Substitutions in a minibinder against a Pseudomonadota antibiotic biosynthesis monooxygenase

The binder covers a mostly helical surface of an antibiotic biosynthesis monooxygenase from Pseudomonadota, where charged and hydrophobic side chains lie beside a short loop. The binder has 94 residues and meets this surface mainly through its first two helices. All structures and binding outcomes here are computational predictions, not measurements.

Target sequence: MQSQTLLMNVKDDFEADFVGGLPALMRETSSSPGARSVRAFRNAESANAILFVEEWESEAAFKTYIAWRTERGDMARLAQMLSKPAEITTWSTATQAVSGNARSP

Starting binder sequence: MSASEEFFRMFAEAHEGADPEEVISILIEQFLNRVRMILAVGKHNGDLKKAREEIEEAIRSFTRELYALAEYYDDRDIERFFKKNGLKFRRRRR

Predicted structure:
């Protein structure tokens, strides 16, 4: 299992549209094969900075989802809404035995 | 096989046994959000021609996704869904 953070700095002109689309985006992402959890946070001092925290069963599952988004033109369109490139980082567990929600079959 | 076809095979497998209406509602929400984002960017750029072209592709992709989804469901699950909603299903294969 891997965690990804995605930091998106949304242009003022696109904030309303981007934030208004978050429920649909989150539902689709969390429904994607291999997605374990998806959360989104606004930066407390810059509301246009939005951090996604995601957990995926594997890097392959995450990459398959991104490839699908890319083929649809979603990633290119997203880039036009951002003031700088999205910052996507992959993380592994740094500590043992951290409590979290288990996904039920 | 395209990335979309591979994705929907995995998506259908991951949602095996789920209510088809719920799965279809997810696709509808995503399609509407995709169109909203296309229009938002087109309005910002003043490029109506590109926005129209992308919406036409979004419609084509969505239609293909619906047919692919129906192809991955068991015929009994699809028949049960259509009977529940008082509909008849006609599958198209390509």
């Amino acid at each position: 299992m891997q965690s990804q953070t995605l930091l998106m700095n949304v242009k003022d002109d696109f904030e309303a549209d981007f934030v208004g689309g978050l429920p649909a985006l989150m539902r689709e992402t969390s429904s994607s094969p291999g997605a374990r959890s998806v959360r989104a946070f606004r930066n407390a001092e810059s509301a246009n900075a939005i951090l996604f925290v995601e957990e995926w069963e594997s890097e392959a599952a995450f990459k398959t989802y991104i490839a699908w988004r890319t083929e649809r033109g979603d990633m290119a369109r997203l880039a036009q809404m951002l003031s700088k490139p999205a910052e996507i980082t992959t993380w592994s567990t740094a500590t043992q035995a951290v409590s979290g929600n288990a996904r039920s079959p | 096989m395209s990335a979309s076809e591979e994705f929907f095979r995995m998506f259908a497998e991951a949602h095996e046994g789920a209510d088809p209406e719920e799965v279809i509602s997810i696709l509808i929400e995503q399609f509407l959000n995709r169109v909203r984002m296309i229009l938002a960017v087109g309005k910002h750029n003043g490029d109506l021609k590109k926005a129209r072209e992308e919406i036409e592709e979004a419609i084509r992709s969505f239609t293909r996704e619906l047919y692919a989804l129906a192809e991955y469901y068991d015929d009994r699950d699809i028949e049960r869904f259509f009977k529940k909603n008082g509909l008849k299903f006609r599958r198209r294969r390509r």

Each candidate is made from, and compared with, the baseline, which is the best design so far. Substitutions always refer to the binder.

Candidate 1 combines S4D and E65I. S4 hydrogen-bonds to target E71, while E65 in helix 3 only grazes target W68 and R72. The pair is expected to make little difference. D4 hydrogen-bonds to target W68 instead, I65 has no stable partner, and binder F7 loses some packing. The new bond may offset the losses.

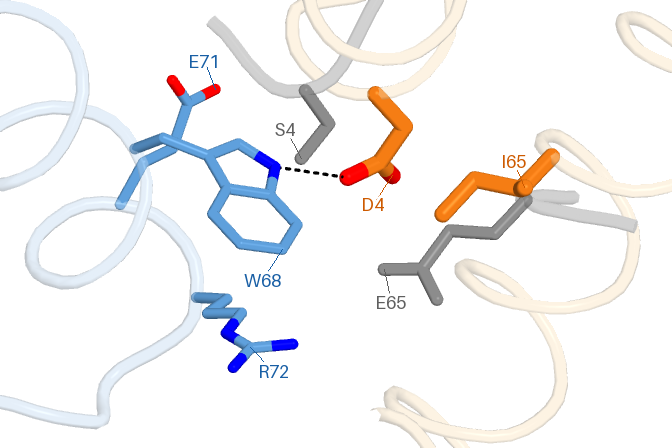
S4D and E65I near target W68, E71 and R72, with old side chains in gray, new ones in orange and target residues in blue. Throughout, dashed lines are the polar contacts of just the one model drawn; a bond that most other predictions lack is treated as absent in the text.

Candidate 2 carries A3Y and S4K, at two helix 1 positions that hydrogen-bond to target E71. Predicted binding is essentially unchanged. Y3 rests against target A67 and K4 makes no lasting contact, so the bonds to E71 appear replaceable.

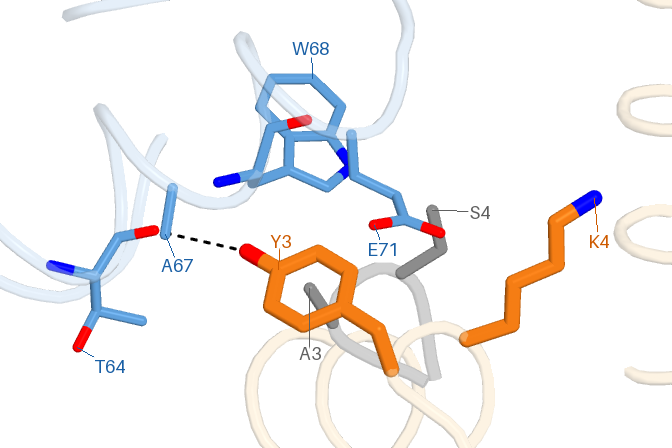
A3Y and S4K near target T64, A67, W68 and E71.

Candidate 3 places N33Y and M37E in helix 2. N33 lies against target G21 and A24, and M37 against target D17, R77 and M81. Together they are expected to hurt. Y33 additionally reaches target L25, and E37 forms a salt bridge with R77 but sits close to target D74. Repulsion between the acids could outweigh the bridge, although the bulky tyrosine may also be responsible.

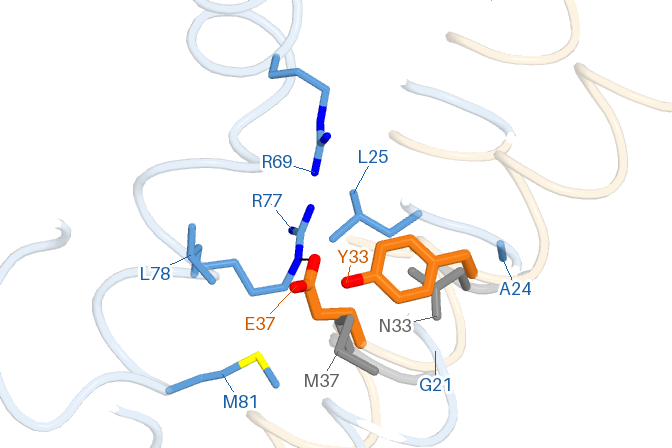
N33Y and M37E near target G21, A24, L25, R77 and M81.

Candidate 4 introduces A3P and E54R. The A3 backbone bonds to target E71, and E54 forms a salt bridge with target R77. This combination, too, is expected to hurt. P3 touches target A67, and R54 finds no partner. Since candidate 2 tolerates losing the E71 bond, the broken salt bridge is the likelier cause, though proline may also disturb the helix.

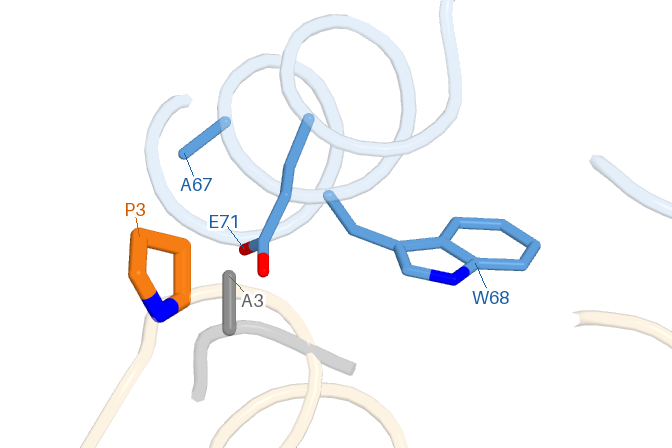
A3P near target A67, W68 and E71.

Candidate 5 is R34Y alone. In helix 2, R34 lies along target R72 and hydrogen-bonds to its backbone, despite the nearby positive charges of target R72 and R77. The tyrosine is expected to hurt binding. It keeps the backbone bond and packs against target R72, D74 and R77, so lost contacts do not explain the result. Arginine's charge may be useful near the acidic D74.

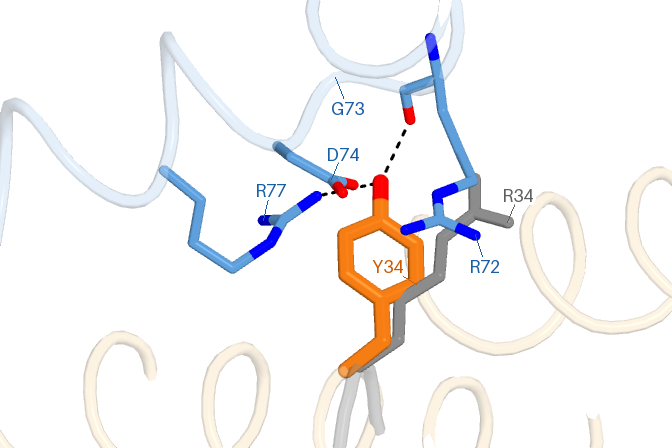
R34Y near target R72, D74 and R77.

Candidate 6 is M37N, replacing the methionine that touches target D17, R77 and M81. It is expected neither to help nor to hurt. N37 retains only M81, and binder S2 gains a hydrogen bond to target E71. Methionine's broader contact seems to contribute little.

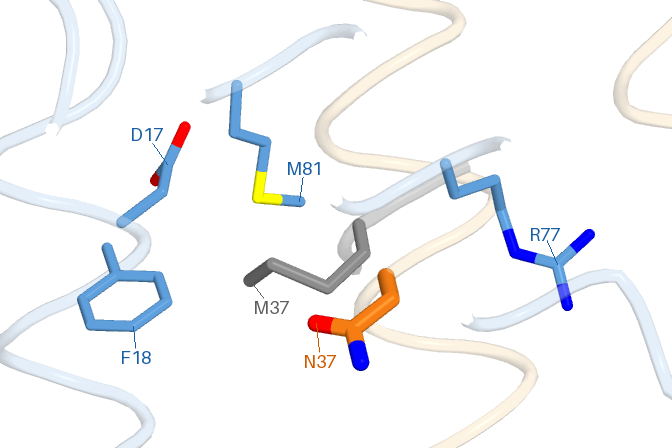
M37N near target D17, F18, R77 and M81.

Candidate 7 pairs F11L with R34K. F11 in helix 1 covers target S31 and P33, and R34 bonds to the backbone of target R72. The pair is expected to hurt severely. L11 touches only P33, while K34 preserves both the bond and the packing with R72. These modest changes do not account for so large a drop, and neither substitution is isolated here.

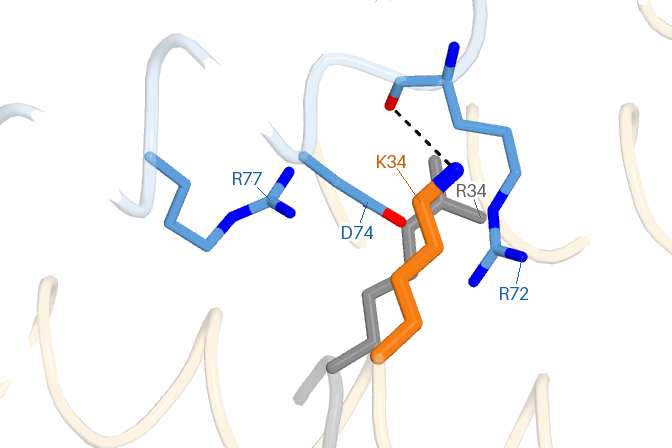
R34K near target R72, D74 and R77.

Candidate 8 combines R34N and E65Y, altering the arginine that lies along target R72 and the glutamate at the margin of target W68 and R72. The expected effect is to hurt binding. N34 leaves R72 and hydrogen-bonds to target R77, while Y65 bonds to W68. Every candidate lacking R34 has fared worse, suggesting that its length and guanidinium group suit this site, although only R34Y tests the position alone.

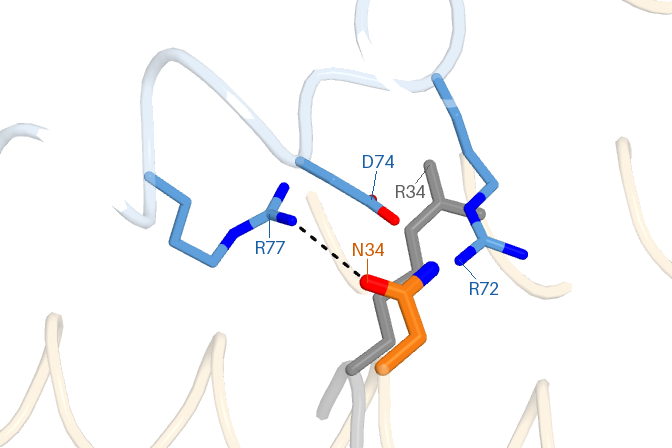
R34N near target R72, D74 and R77.

Candidate 9 makes the substitution M37I, again at the residue facing target D17, R77 and M81. No appreciable change in binding is expected. I37 keeps R77 and M81 but loses D17, further suggesting that the position tolerates different uncharged side chains.

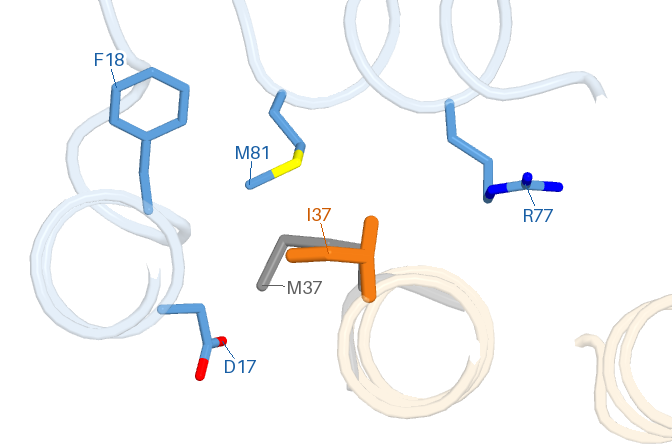
M37I near target D17, F18, R77 and M81.

Candidate 10 carries A3I and M37L. A3 offers a backbone bond to target E71, and M37 packs against target D17, R77 and M81. These substitutions are expected to help, and both enter the baseline. I3 keeps the bond and adds packing against target A67 and W68, while L37 touches target D74, R77, L78 and M81. A better hydrophobic fit at either site could explain the gain.

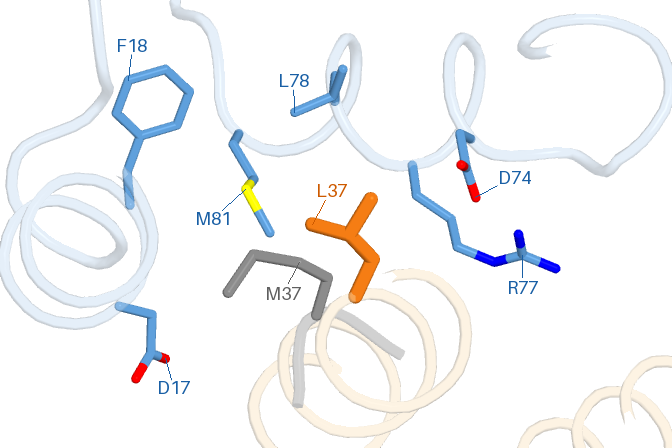
M37L near target D17, D74, R77, L78 and M81.

Candidate 11 introduces F7I and A40P. F7 in helix 1 contacts target S32, P33, T64, Y65 and W68, and A40 in helix 2 touches target D17. The changes are expected to hurt greatly. I7 reaches only W68, whereas P40 still touches D17. Isoleucine probably cannot fill the space left by the ring, and proline may distort helix 2.

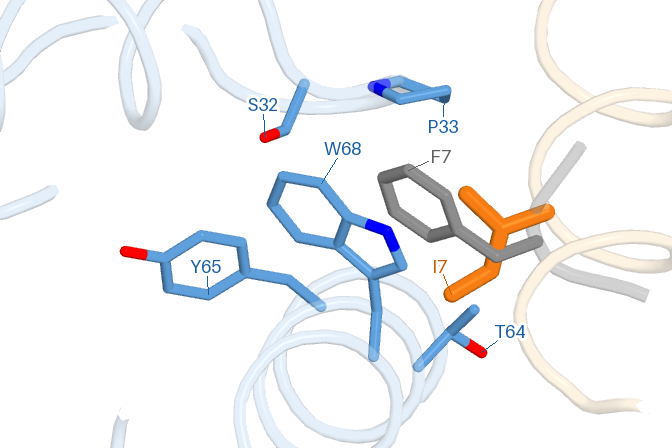
F7I near target S32, P33, T64, Y65 and W68.

Candidate 12 combines Q30L and N33S in helix 2. In this baseline, Q30 packs against target E28 and W68 and makes a backbone hydrogen bond with target R72. N33 touches and hydrogen-bonds to target A24 and E28. The pair is expected to hurt. L30 reproduces the glutamine's contacts, but S33 keeps only the bond to E28. The shorter serine may be the cause, although a poor fit of leucine cannot be excluded.

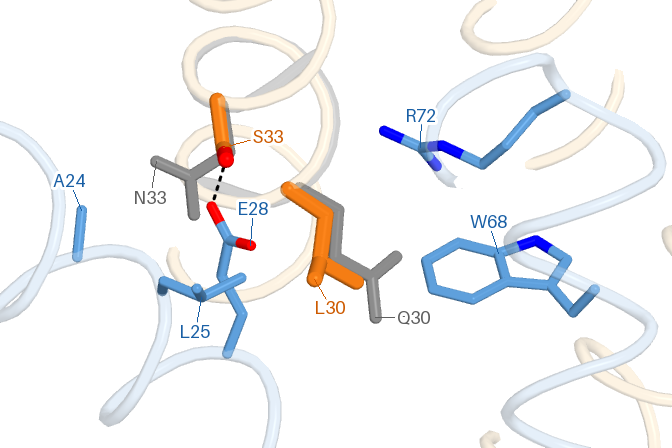
Q30L and N33S near target A24, E28, W68 and R72.

Candidate 13 is A14R, at a helix 1 alanine that scarcely reaches target P33. Arginine is expected to help, and it joins the baseline. R14 hydrogen-bonds to the backbone of target S30, S31, S32 and A35 and packs against S31 and S32. Its guanidinium group probably suits the carbonyl oxygens exposed where the target helix gives way to the loop. Elsewhere, binder R34 and E65 gain salt bridges to target D74 and R72, respectively, while I3 loses its bond to target E71.

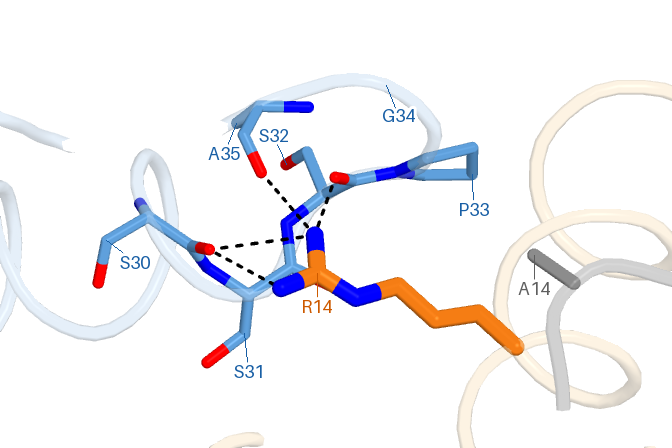
A14R near target S30, S31, S32, P33 and A35.

Candidate 14 carries H15Q and R36K. H15 lies against target S31 and bonds to its backbone, and R36 forms a salt bridge and a backbone hydrogen bond with target D17. Jointly, they are expected to hurt. Neither new residue holds a stable contact, and binder R14 loses its bonds to target S30 and S31. The cost could arise at the loop, at D17 or at both.

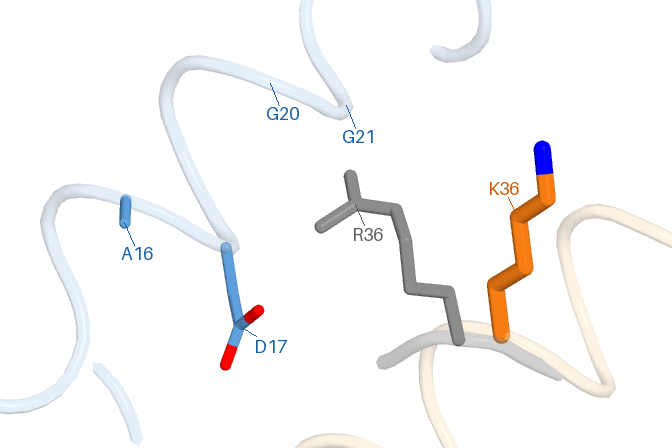
R36K near target A16, D17, G20 and G21.

Candidate 15 is F11V, replacing the ring that covers target S31 and P33. Valine is expected to hurt. It touches only P33, and binder R14 again loses its bonds to target S30 and S31. Position 11 may therefore help hold the arginine against the loop.

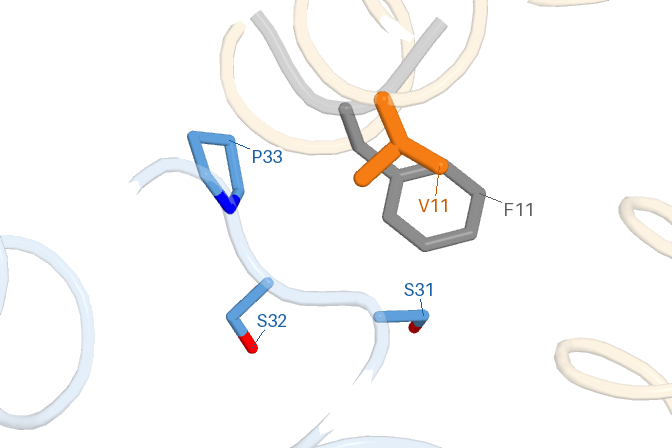
F11V near target S31, S32 and P33.

Candidate 16 pairs F7I with E54Y. F7 contacts target S32, P33, Y65 and W68, and E54 forms the salt bridge with target R77. The outcome expected of the pair is to hurt binding. I7 touches only target T64 and W68, Y54 packs against R77 without a complementary charge, and binder R14 loses its bonds to target S30 and S31. Both positions have changed in earlier weaker candidates, so either may contribute.

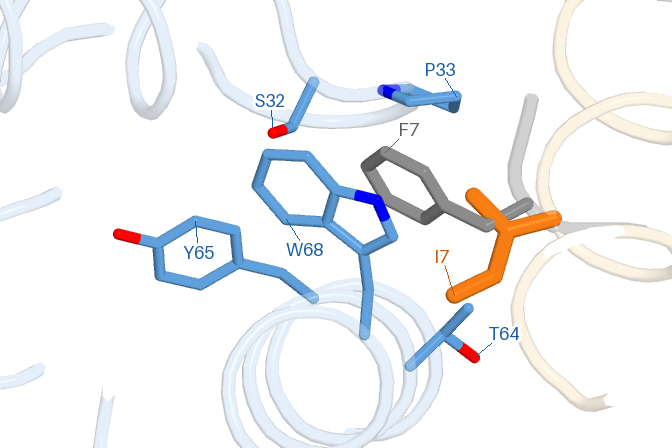
F7I near target S32, P33, T64, Y65 and W68.

Candidate 17 tests F11L alone, at the phenylalanine over target S31 and P33. Its expected effect is about neutral. L11 touches only P33 and binder H15 loses target S31, but R14 keeps its bonds, and binder N33 gains bonds to target A24 and E28. Leucine may be large enough to support R14 where valine is not. The result also points toward R34K as the problem in candidate 7, although that baseline lacked R14.

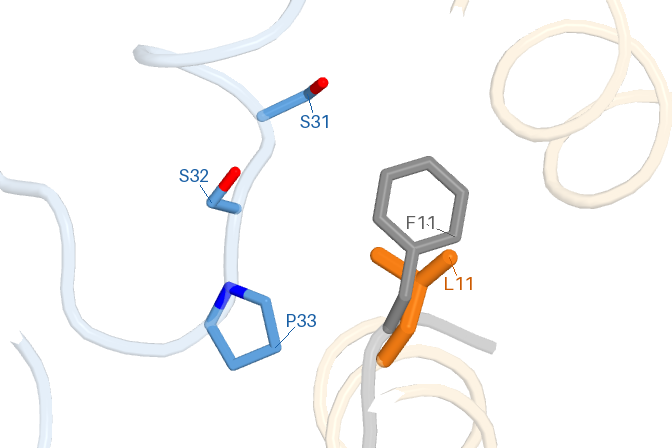
F11L near target S31, S32 and P33.

Candidate 18 introduces F8M and Q30G. F8 in helix 1 has no stable target contact, and Q30 packs against target E28. The pair is expected to help and becomes the baseline. M8 reaches target W68, while G30 only brushes target A24 and E28. Binder F11 gains contact with target S32 and binder I26 with E28, though a few contacts along helix 2 are lost. The flexible methionine may add useful packing, or glycine may let the helices settle closer; the two effects cannot be separated.

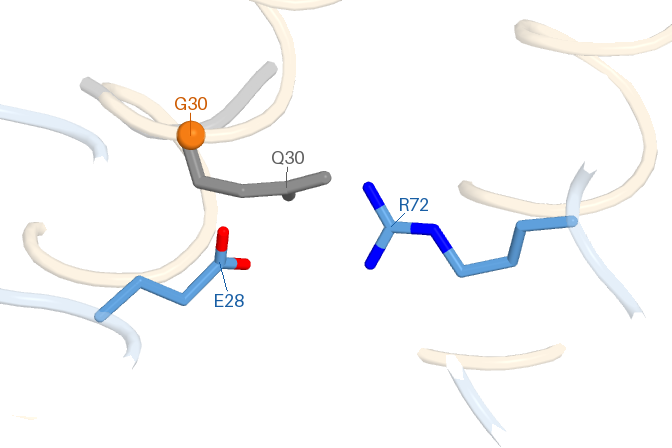
Q30G near target E28 and R72.

Candidate 18 is the best design overall, carrying A3I, F8M, A14R, Q30G and M37L. Its interface is modelled with confidence, and its predicted binding is far better than that of the starting design.

Final binder sequence: MSISEEFMRMFAERHEGADPEEVISILIEGFLNRVRLILAVGKHNGDLKKAREEIEEAIRSFTRELYALAEYYDDRDIERFFKKNGLKFRRRRR

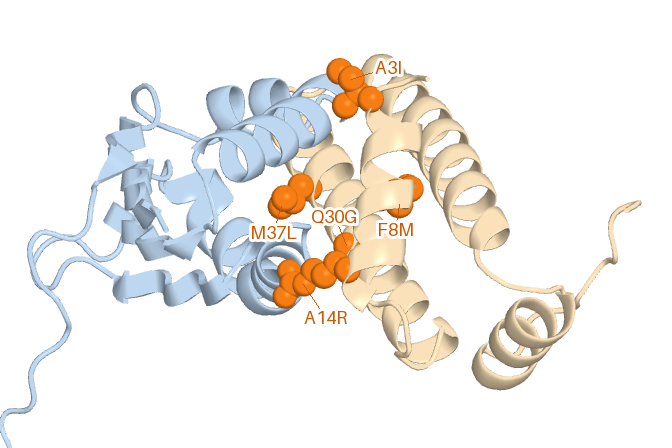
The final complex, with the target in pale blue, the binder in pale orange and side chains that differ from the start as orange spheres.

On binder helix 1, the predictions favor arginine at position 14 to bond with the backbone of the target loop, and phenylalanine or leucine at 11 against target P33. They also favor keeping F7 between target P33, Y65 and W68, with hydrophobic I3 and M8 around W68, although these are tested only in paired substitutions.

On the other binder helices, the predictions favor arginine at 34 beside target R72 and D74, an uncharged residue such as leucine at 37 against target M81, and glutamate at 54 opposite target R77. Glycine at 30 is favored in combination with M8. They disfavor valine at 11 and tyrosine at 34. On the less direct evidence of paired substitutions, they also disfavor isoleucine at 7, lysine or asparagine at 34, an acid at 37, proline within the contacting helices, loss of the charge at 54, and replacing N33 or the H15 and R36 pair.